An isoleucine at the end of a helix is the landmark of this site on the target, an HTH GntR-type domain-containing protein. It lies close to the target's N-terminal strand, and the starting design, an 86-residue minibinder, reached both. All structures here were predicted, and each effect reflects a computed assessment of the interface rather than a measurement.

Target sequence: MLIEIDFNSDEAIYIQLRNQIILGIATSMFQEGDSLPSVRQLAETIGVNMHTVNKAYAVLKQEGFISLDKRRGAVICVDIDKIKALEEMREQLRLVLAKGCCKNITREEVHVLVDDIFDTYSVILRKADTERFY

Starting binder sequence: MKVKKISAAEKEELMDTKERLRLIIGENFMIAPIKISDGLYLFVIYDENADDDDDEDAKFRYYQVTNASDEEAEELKEAIEKELSQ

In silico complex, binder last:
């Protein structure tokens, strides 16, 4: 399992950690049921305070990507609510696409970007193909 | 490239200027090569199986790595990962 953090980025460390875990799930680097390190172990290892790690794990739990319990700690656990996920995605895309339109990014260019991004996830999608309708 | 084991206090002093890390999480270990500046890395290694029992702090080791290119640091990380995966 691999996580990358850039301490020189303008993006807050807890957001980077949250994003890296989500991307790891999407690319099969993290799988359902995998244990994440304890808050203390991770904070000590990467040199951030425990509050930063706690915040990342709390956001991941709230967004339905991990479960937290005192015995097992943080475990990859994806809450699949497709209707809710599509609604949340639609709202985020609204602003992203509005910015694109303001800068003359076309529908066709957006579709190319979407296809390119999904191609990075194709290993996961192939594992799930037997469960999908054609 | 020169590798020197350091204390937890020395590790904390280096952490103020860190640039980037790659964290590797294995079943019973973690490896964090942390780039402090050009040619200077801090390696933090957690090994669940290091030593006995009950002292979680004893499971951490800290190494200062000087005169290391990014490529040499990556090679060192891979060597440690291979050893810890056995």
């Amino acid at each position: 399992m691999l996580i990358e953090i850039d301490f020189n980025s303008d993006e807050a460390i807890y957001i980077q950690l949250r994003n890296q875990i989500i991307l790891g799930i999407a690319t099969s680097m993290f799988q359902e049921g995998d244990s994440l390190p304890s808050v203390r172990q991770l904070a000590e290892t990467i040199g951030v305070n425990m509050h930063t790690v706690n915040k990342a794990y709390a956001v991941l739990k709230q967004e339905g990507f991990i479960s937290l319990d005192k015995r097992r700690g943080a475990v990859i656990c994806v809450d699949i609510d497709k209707i809710k996920a599509l609604e949340e995605m639609r709202e985020q895309l609204r602003l992203v696409l509005a910015k694109g339109c303001c800068k003359n990014i076309t529908r066709e260019e957006v579709h190319v970007l979407v296809d390119d991004i999904f191609d990075t996830y194709s290993v996961i999608l192939r594992k799930a193909d037997t469960e999908r309708f054609y | 490239m020169k590798v020197k084991k350091i204390s937890a206090a020395e590790k904390e002093e280096l952490m103020d200027t860190k640039e980037r890390l790659r964290l590797i999480i294995g079943e019973n270990f973690m490896i964090a090569p942390i780039k402090i500046s050009d040619g200077l890395y801090l390696f933090v290694i957690y090994d669940e199986n290091a030593d006995d029992d009950d002292d979680e702090d004893a499971k951490f080791r800290y190494y200062q790595v000087t005169n290391a290119s990014d490529e040499e640091a990556e090679e060192l990380k891979e060597a440690i990962e291979k050893e810890l995966s056995q």

The binder's second strand paired with target residues Met1 to Phe7, while the face of its sheet covered the helix carrying Gln41, Glu44, Thr45 and the landmark Ile46. At each step, substitutions were made in the best binder so far, called the template, and the variant was compared with it.

## Step 1: Glu81Ala

Glu81, in the binder's second helix, had no lasting contact with the target. Versus the template, Glu81Ala was predicted to bind about equally well and was not kept. Alanine made no contact either, and the loss elsewhere of binder Ile24's packing on target Leu2 had no evident cost.

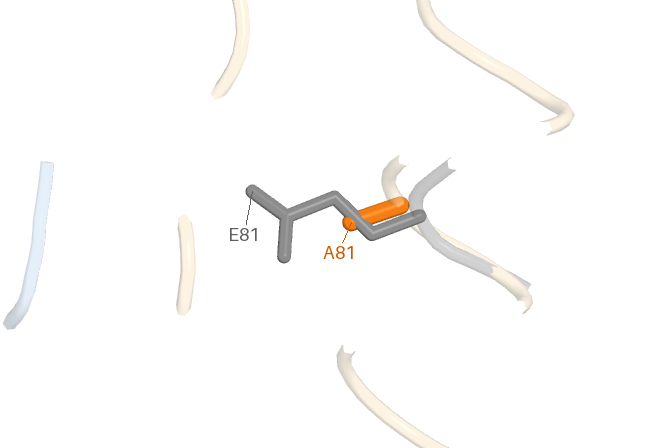
Glu81Ala, with no target residue near enough to draw; close-ups show the old side chain in gray, the new in orange and target residues in blue. Each close-up shows one of several predicted models, with close polar atoms joined by dashes; a bond that most other predictions lack is treated as absent in the text.

## Step 2: Glu12Arg

Glu12, in the binder's first helix, lay near the like charge of target Glu44. The computed effect of Glu12Arg on binding was negligible, and the template stood. Arginine removed the possible repulsion but found no steady partner, while binder Lys18 lost its hydrogen bond to the backbone of target Gly47. Any electrostatic gain was probably small or offset.

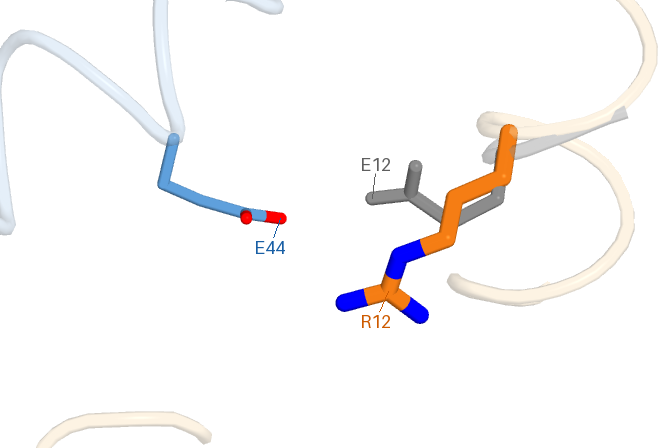
Glu12Arg beside target Glu44.

## Step 3: Leu21Tyr and Phe60Ala

Binder Leu21, in the pairing strand, made a backbone hydrogen bond with target Ile5 and packed against Ile5, Phe7 and Ile46. Binder Phe60, in the fifth strand, covered target Gln41, Glu44 and Thr45. With Leu21Tyr and Phe60Ala, predicted binding worsened greatly, and both were discarded. The complex could not be modelled reliably. Tyrosine may have crowded a hydrophobic cluster, or alanine may have left the helix uncovered.

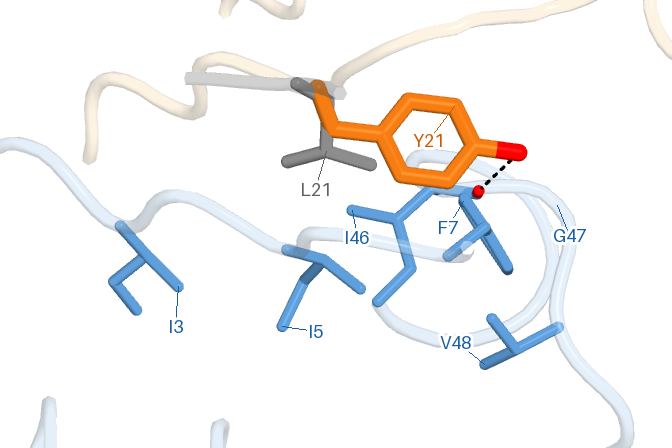
Leu21Tyr among target Ile3, Ile5, Phe7 and Ile46.

## Step 4: Glu19Asp, Arg20Asp and Met30Leu

In the pairing strand, Glu19 made a backbone hydrogen bond with target Phe7, and Arg20 grazed Ile5, Asp6 and Phe7. Met30, in the binder's third strand, rested on target Pro37, Gln41 and Thr45. The variant with all three substitutions was predicted to bind far worse and was dropped. Its position on the target was uncertain. Aspartate is a poor strand former, so two in succession, near target Asp6, may have upset the pairing.

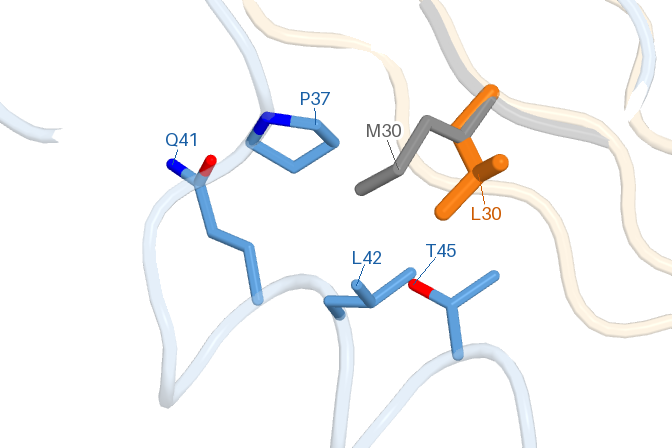
Met30Leu superimposed on the template's pose, with target Pro37, Gln41, Leu42 and Thr45.

## Step 5: Lys11Leu and Leu23Arg

Lys11, in the binder's first helix, formed a salt bridge with target Glu44 and a hydrogen bond to its backbone. Leu23, in the pairing strand, bonded to the backbone of target Ile3 and packed on Ile3 and Ile46. The computed effect of Lys11Leu with Leu23Arg was strongly unfavorable, so neither was retained. No dependable pose emerged. Forcing a charge between two isoleucines was a plausible cause, although the missing salt bridge could have contributed.

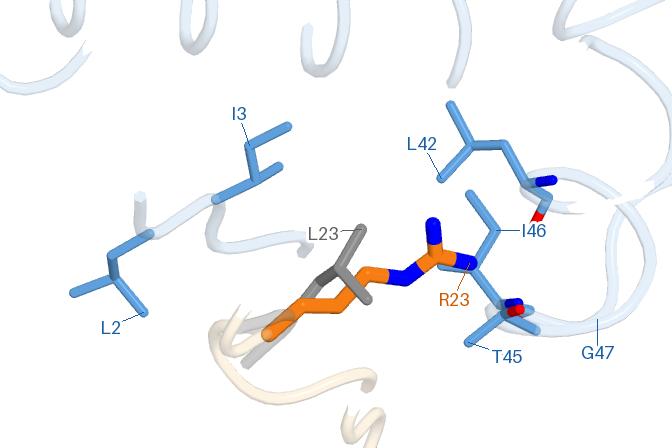
Leu23Arg superimposed on the template's pose, with target Ile3, Leu42, Thr45 and Ile46.

## Step 6: Lys77Gln

Lys77, in the binder's second helix, made no steady contact with the target. With Lys77Gln, predicted binding improved, and this variant became the template. Glutamine also stayed clear of the target. Elsewhere, binder Met15 gained packing on target Ile46, and Lys11 lost its hydrogen bond to the Glu44 backbone. These distant shifts did not clearly explain the gain.

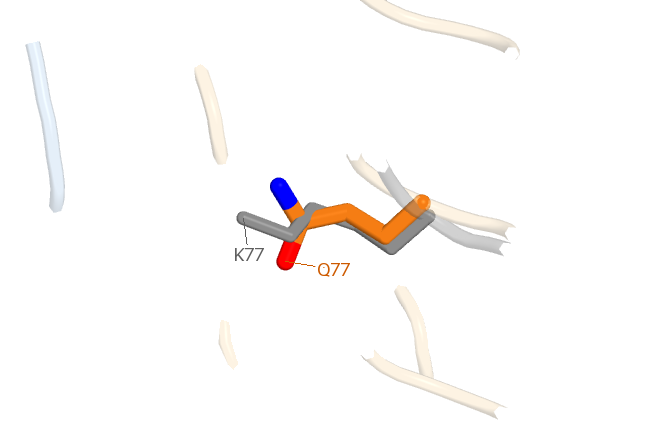
Lys77Gln, with no target residue close enough to be shown.

## Step 7: Glu78Gln

The next binder residue along the helix, Glu78, likewise had no regular partner on the target. Against the new template, Glu78Gln was expected to bind about as well and was set aside. The amide formed no steady contact, suggesting that the charge here mattered little.

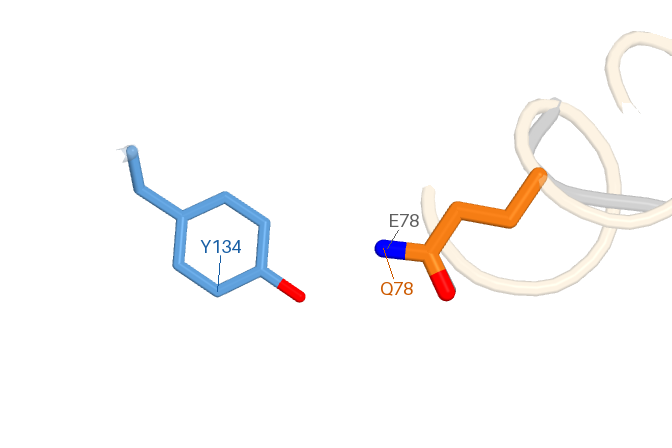
Glu78Gln near target Tyr134.

## Step 8: Lys18Leu, Ile24Phe and Ile25Phe

Binder Lys18, in the loop before the pairing strand, lay against target Phe7 and hydrogen-bonded to the Gly47 backbone. Along the strand, Ile24 touched target Leu2, while Ile25 bonded to the Met1 backbone and packed on Met1 and Pro37. Together, the three substitutions had a severely unfavorable effect on modelled binding and were rejected. The binder could not be placed with confidence. Leucine lacks lysine's hydrogen-bonding tip, and the two rings may have been too bulky, but the causes could not be separated.

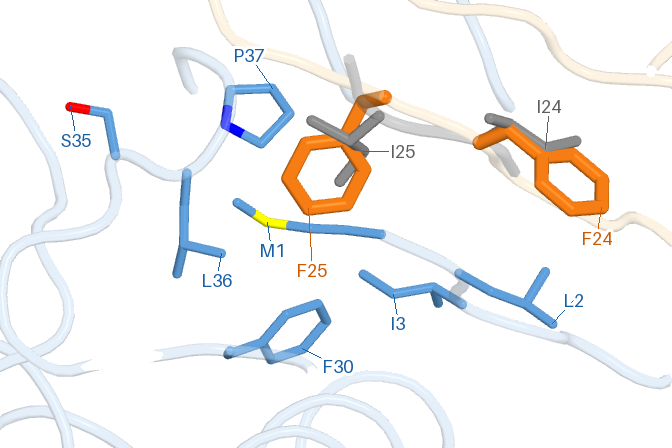
Ile24Phe and Ile25Phe with target Met1, Leu2, Ile3, Phe30 and Pro37.

## Step 9: Arg61Ser

Arg61 lay in the binder's fifth strand and did not engage the target. With Arg61Ser, predicted binding held steady, and the template was unchanged. Serine made no contact either. Because side chains alternate between the faces of a strand, this one probably pointed away from the surface used by its neighbors Phe60 and Tyr62.

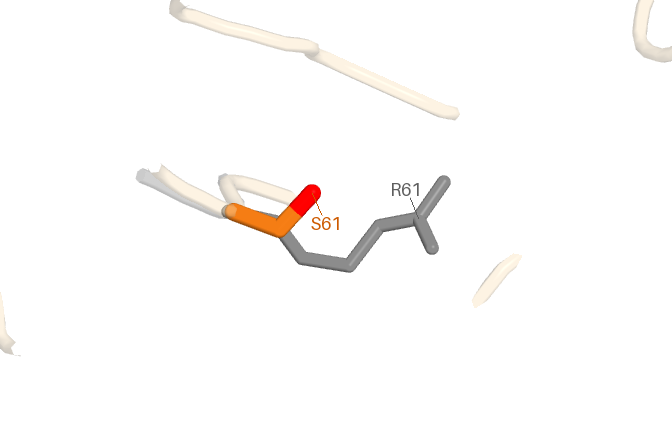
Arg61Ser, with no target residue within drawing range.

## Step 10: Phe60Trp

In the current template, binder Phe60 packed against target Glu44 and Thr45. Phe60Trp was predicted to bind comparably and was not adopted. Tryptophan contacted Gln41 and Glu44 instead, and a salt bridge that the template had between binder Asp57 and target Arg40 disappeared. The larger ring apparently traded one patch of the helix for another.

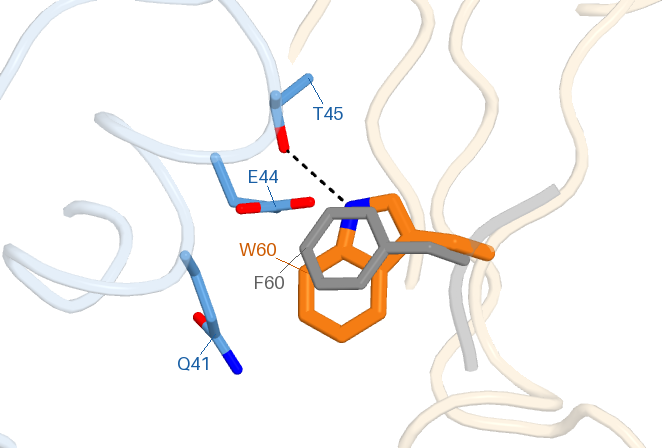
Phe60Trp against target Gln41, Glu44 and Thr45.

## Step 11: Leu23Gln and Glu56Gln

Binder Leu23 sat against target Ile3 and Ile46, whereas Glu56, in a loop, only brushed target Arg40 and Gln41. The computed effect of Leu23Gln with Glu56Gln was highly unfavorable, and both were abandoned. No trustworthy arrangement of the complex was found. Position 23 was the likelier culprit, since even an uncharged amide is costly to bury without hydrogen-bond partners.

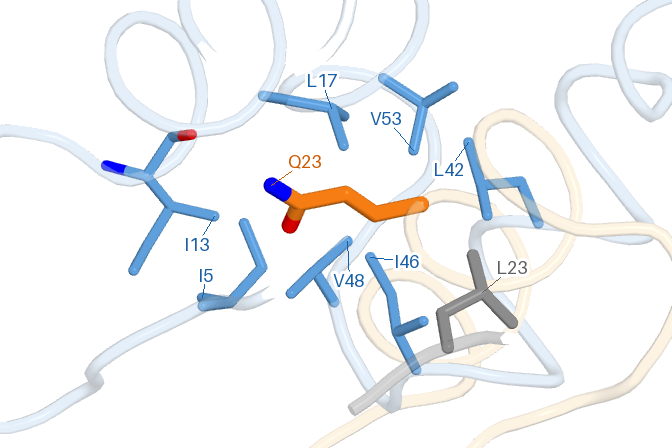
Leu23Gln superimposed on the template's pose, with target Ile5, Leu17, Leu42 and Ile46.

## Step 12: Gln64Glu and Glu81Ala

Neither Gln64, in the binder's fifth strand, nor Glu81, in its second helix, had a persistent target contact. With Gln64Glu and Glu81Ala, predicted binding improved, and both entered the template. The new side chains remained outside the interface. Binder Met30 extended its packing to target Leu42, while Met15 lost Ile46 and Ile24 lost Leu2, leaving no obvious explanation. Glu81Ala alone had been neutral on an earlier template, but Gln64Glu was never tested singly, so the gain belonged to the pair.

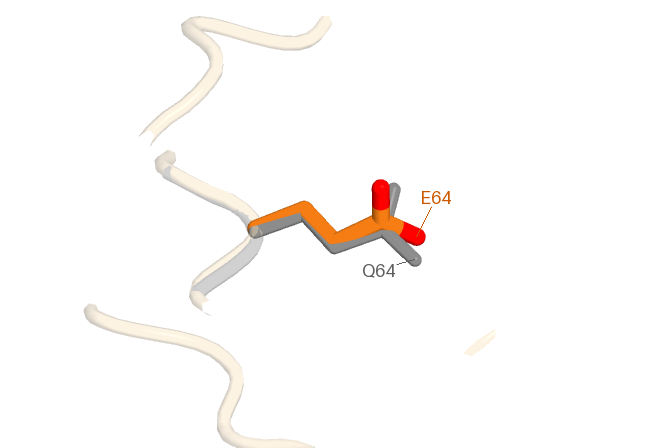
Gln64Glu, with no target residue near enough to appear.

## Step 13: Ile24Met, Met30Leu and Tyr46Ser

Binder Ile24 now only skimmed target Met1 and Leu2, and Met30 covered Pro37, Gln41, Leu42 and Thr45. Tyr46, in the binder's fourth strand, packed on and hydrogen-bonded to target Gln41. The triple variant was expected to bind about as well as the template and was not carried forward.

Met24 packed on Leu2, Leu30 kept all of methionine's partners except Leu42, and Ser46 preserved both interactions with Gln41. Contact with target Thr45 was gained by binder Ala32 and lost by Phe60. Retaining a hydrophobic side chain at 30 and a hydroxyl at 46 probably sufficed. The tolerance of Leu30 here also cast suspicion on the aspartates of step 4.

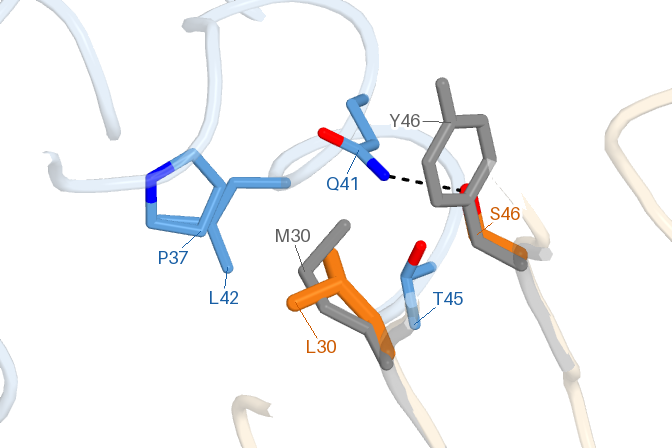
Met30Leu and Tyr46Ser with target Pro37, Gln41, Leu42 and Thr45.

## Step 14: Lys18Tyr and Met30Gln

Binder Lys18 contacted target Phe7 and Gly47, and Met30 lay on Pro37 and the adjoining helix. The effect of Lys18Tyr with Met30Gln on predicted binding was sharply unfavorable, and the template was retained. The variant had no well-defined pose. Glutamine may have been too polar for a patch that accepted methionine and leucine. Alternatively, replacing Lys18, as in step 8, may have been responsible.

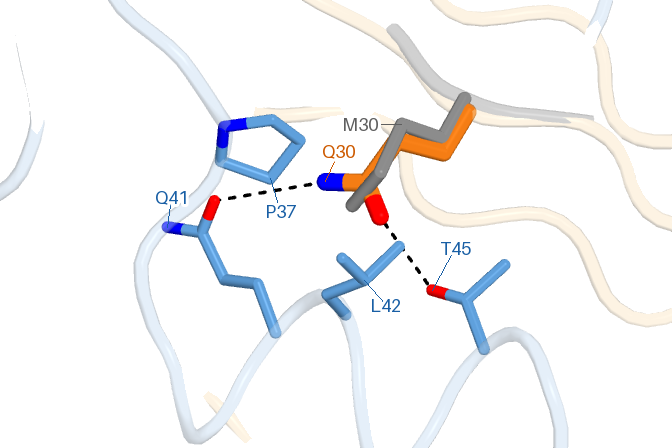
Met30Gln facing target Pro37, Gln41, Leu42 and Thr45.

## Step 15: Glu19Ile and Asp57Glu

Binder Glu19 bonded to target Phe7 through its backbone, and the loop residue Asp57 formed a salt bridge with target Arg40. With Glu19Ile and Asp57Glu, modelled binding stayed level, and neither was kept. Ile19 maintained the backbone bond, consistent with isoleucine's preference for strands. Glu57 had no steady partner, suggesting that the salt bridge was dispensable.

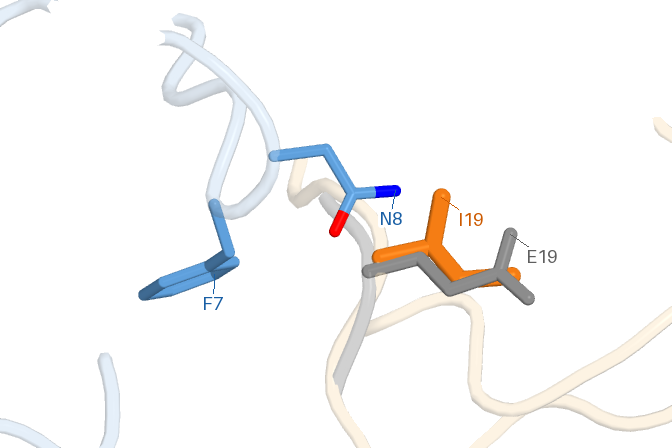
Glu19Ile beside target Phe7 and Asn8.

## Step 16: Glu19Gln

Binder Glu19, with its main-chain bond to target Phe7, was next changed alone. Versus the template, Glu19Gln was predicted to bind equally well and was left out. Glutamine preserved the bond, which evidently did not require a charged side chain.

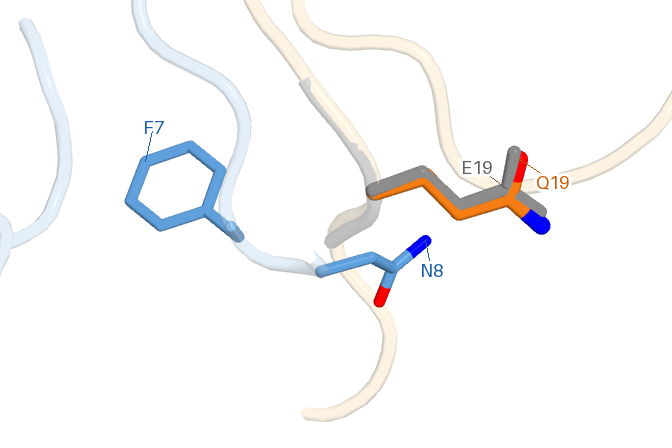
Glu19Gln next to target Phe7 and Asn8.

## Step 17: Leu23Glu

Binder Leu23 both paired with the backbone of target Ile3 and packed on Ile3 and Ile46. The computed effect of Leu23Glu was strongly unfavorable, and leucine remained. No reliable complex was obtained, and this time a single substitution was responsible. Arginine, glutamine and glutamate had all accompanied large losses here, which pointed to a need for a hydrophobic side chain rather than a problem with one particular charge.

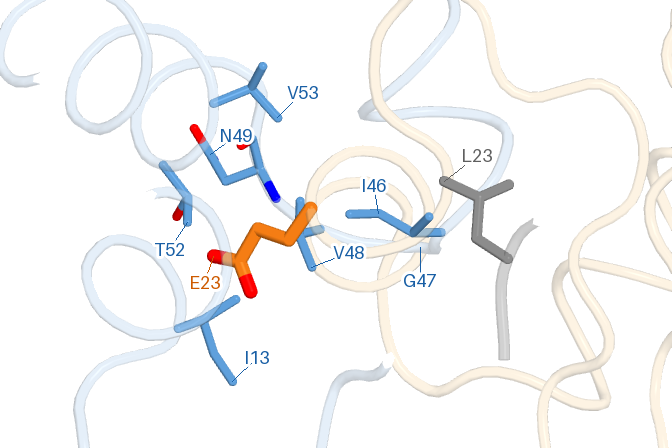
Leu23Glu superimposed on the template's pose, with target Ile13, Ile46, Val48 and Val53.

## Step 18: Glu19Gln, Pro33Lys and Lys35Leu

Binder Glu19 made its backbone bond to target Phe7, while Pro33 and Lys35, in the third strand, had no steady target contacts. With all three substitutions, predicted binding improved, and the variant became the template.

Gln19 kept the bond, and Lys33 and Leu35 did not engage the target. Binder Arg22 gained packing on target Glu4, as did Ala32 on Thr45, while the Asp57 salt bridge was lost. Since Glu19Gln alone had been neutral, the gain seemed to need at least one of the other two. Replacing proline, which lacks a backbone NH, may have made the sheet more regular.

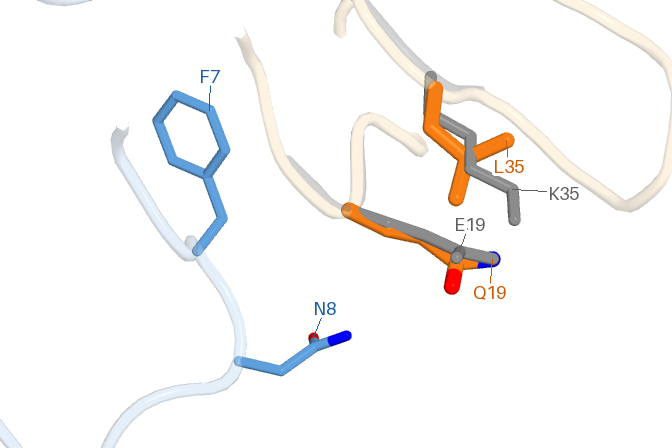
Glu19Gln and Lys35Leu, with target Phe7 and Asn8.

## What the target asks of a binder

The best design came from step 18 and carried Glu19Gln, Pro33Lys, Lys35Leu, Gln64Glu, Lys77Gln and Glu81Ala. It was predicted to bind far better than the starting design, with a confidently modelled interface.

Final binder sequence: MKVKKISAAEKEELMDTKQRLRLIIGENFMIAKILISDGLYLFVIYDENADDDDDEDAKFRYYEVTNASDEEAEELQEAIAKELSQ

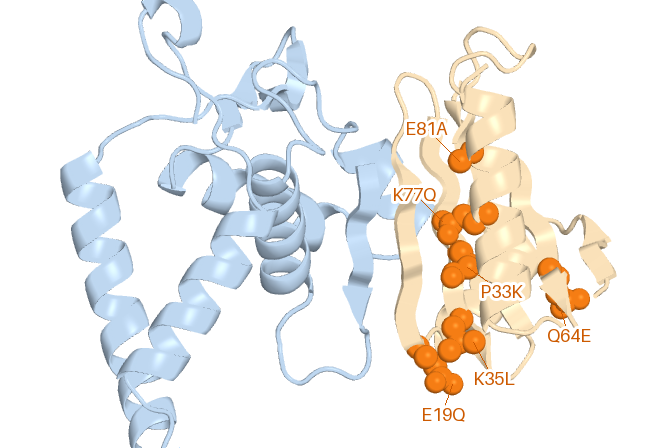
The final complex, with the target in pale blue, the binder in pale orange and side chains that differ from the start as orange spheres.

The predictions favored a binder strand whose backbone at positions 19, 21, 23 and 25 paired with target Phe7, Ile5, Ile3 and Met1. Leucines at 21 and 23 packed around target Ile46, and Ile25 covered Met1 and Pro37. The evidence was firmest for a hydrophobic residue at 23, whereas 19 accepted glutamate, glutamine or isoleucine.

Against the target helix, the models supported methionine or leucine at binder position 30, an aromatic ring at 60 and a hydroxyl at 46 for Gln41. Binder Ala32 and Val44 packed on Thr45. Polar contacts lined the rim, with binder Lys11 and Tyr62 meeting target Glu44, Arg22 meeting Glu4, and Lys18 meeting the Gly47 backbone.

Above all, the predictions argued against polar or charged residues at binder position 23. Combined substitutions gave weaker warnings against aromatic rings at 21, 24 and 25, aspartates in the pairing strand, glutamine at 30, alanine at 60 and the replacement of Lys11 or Lys18. The computed gains came from leaving the contacting side chains intact and varying positions outside them.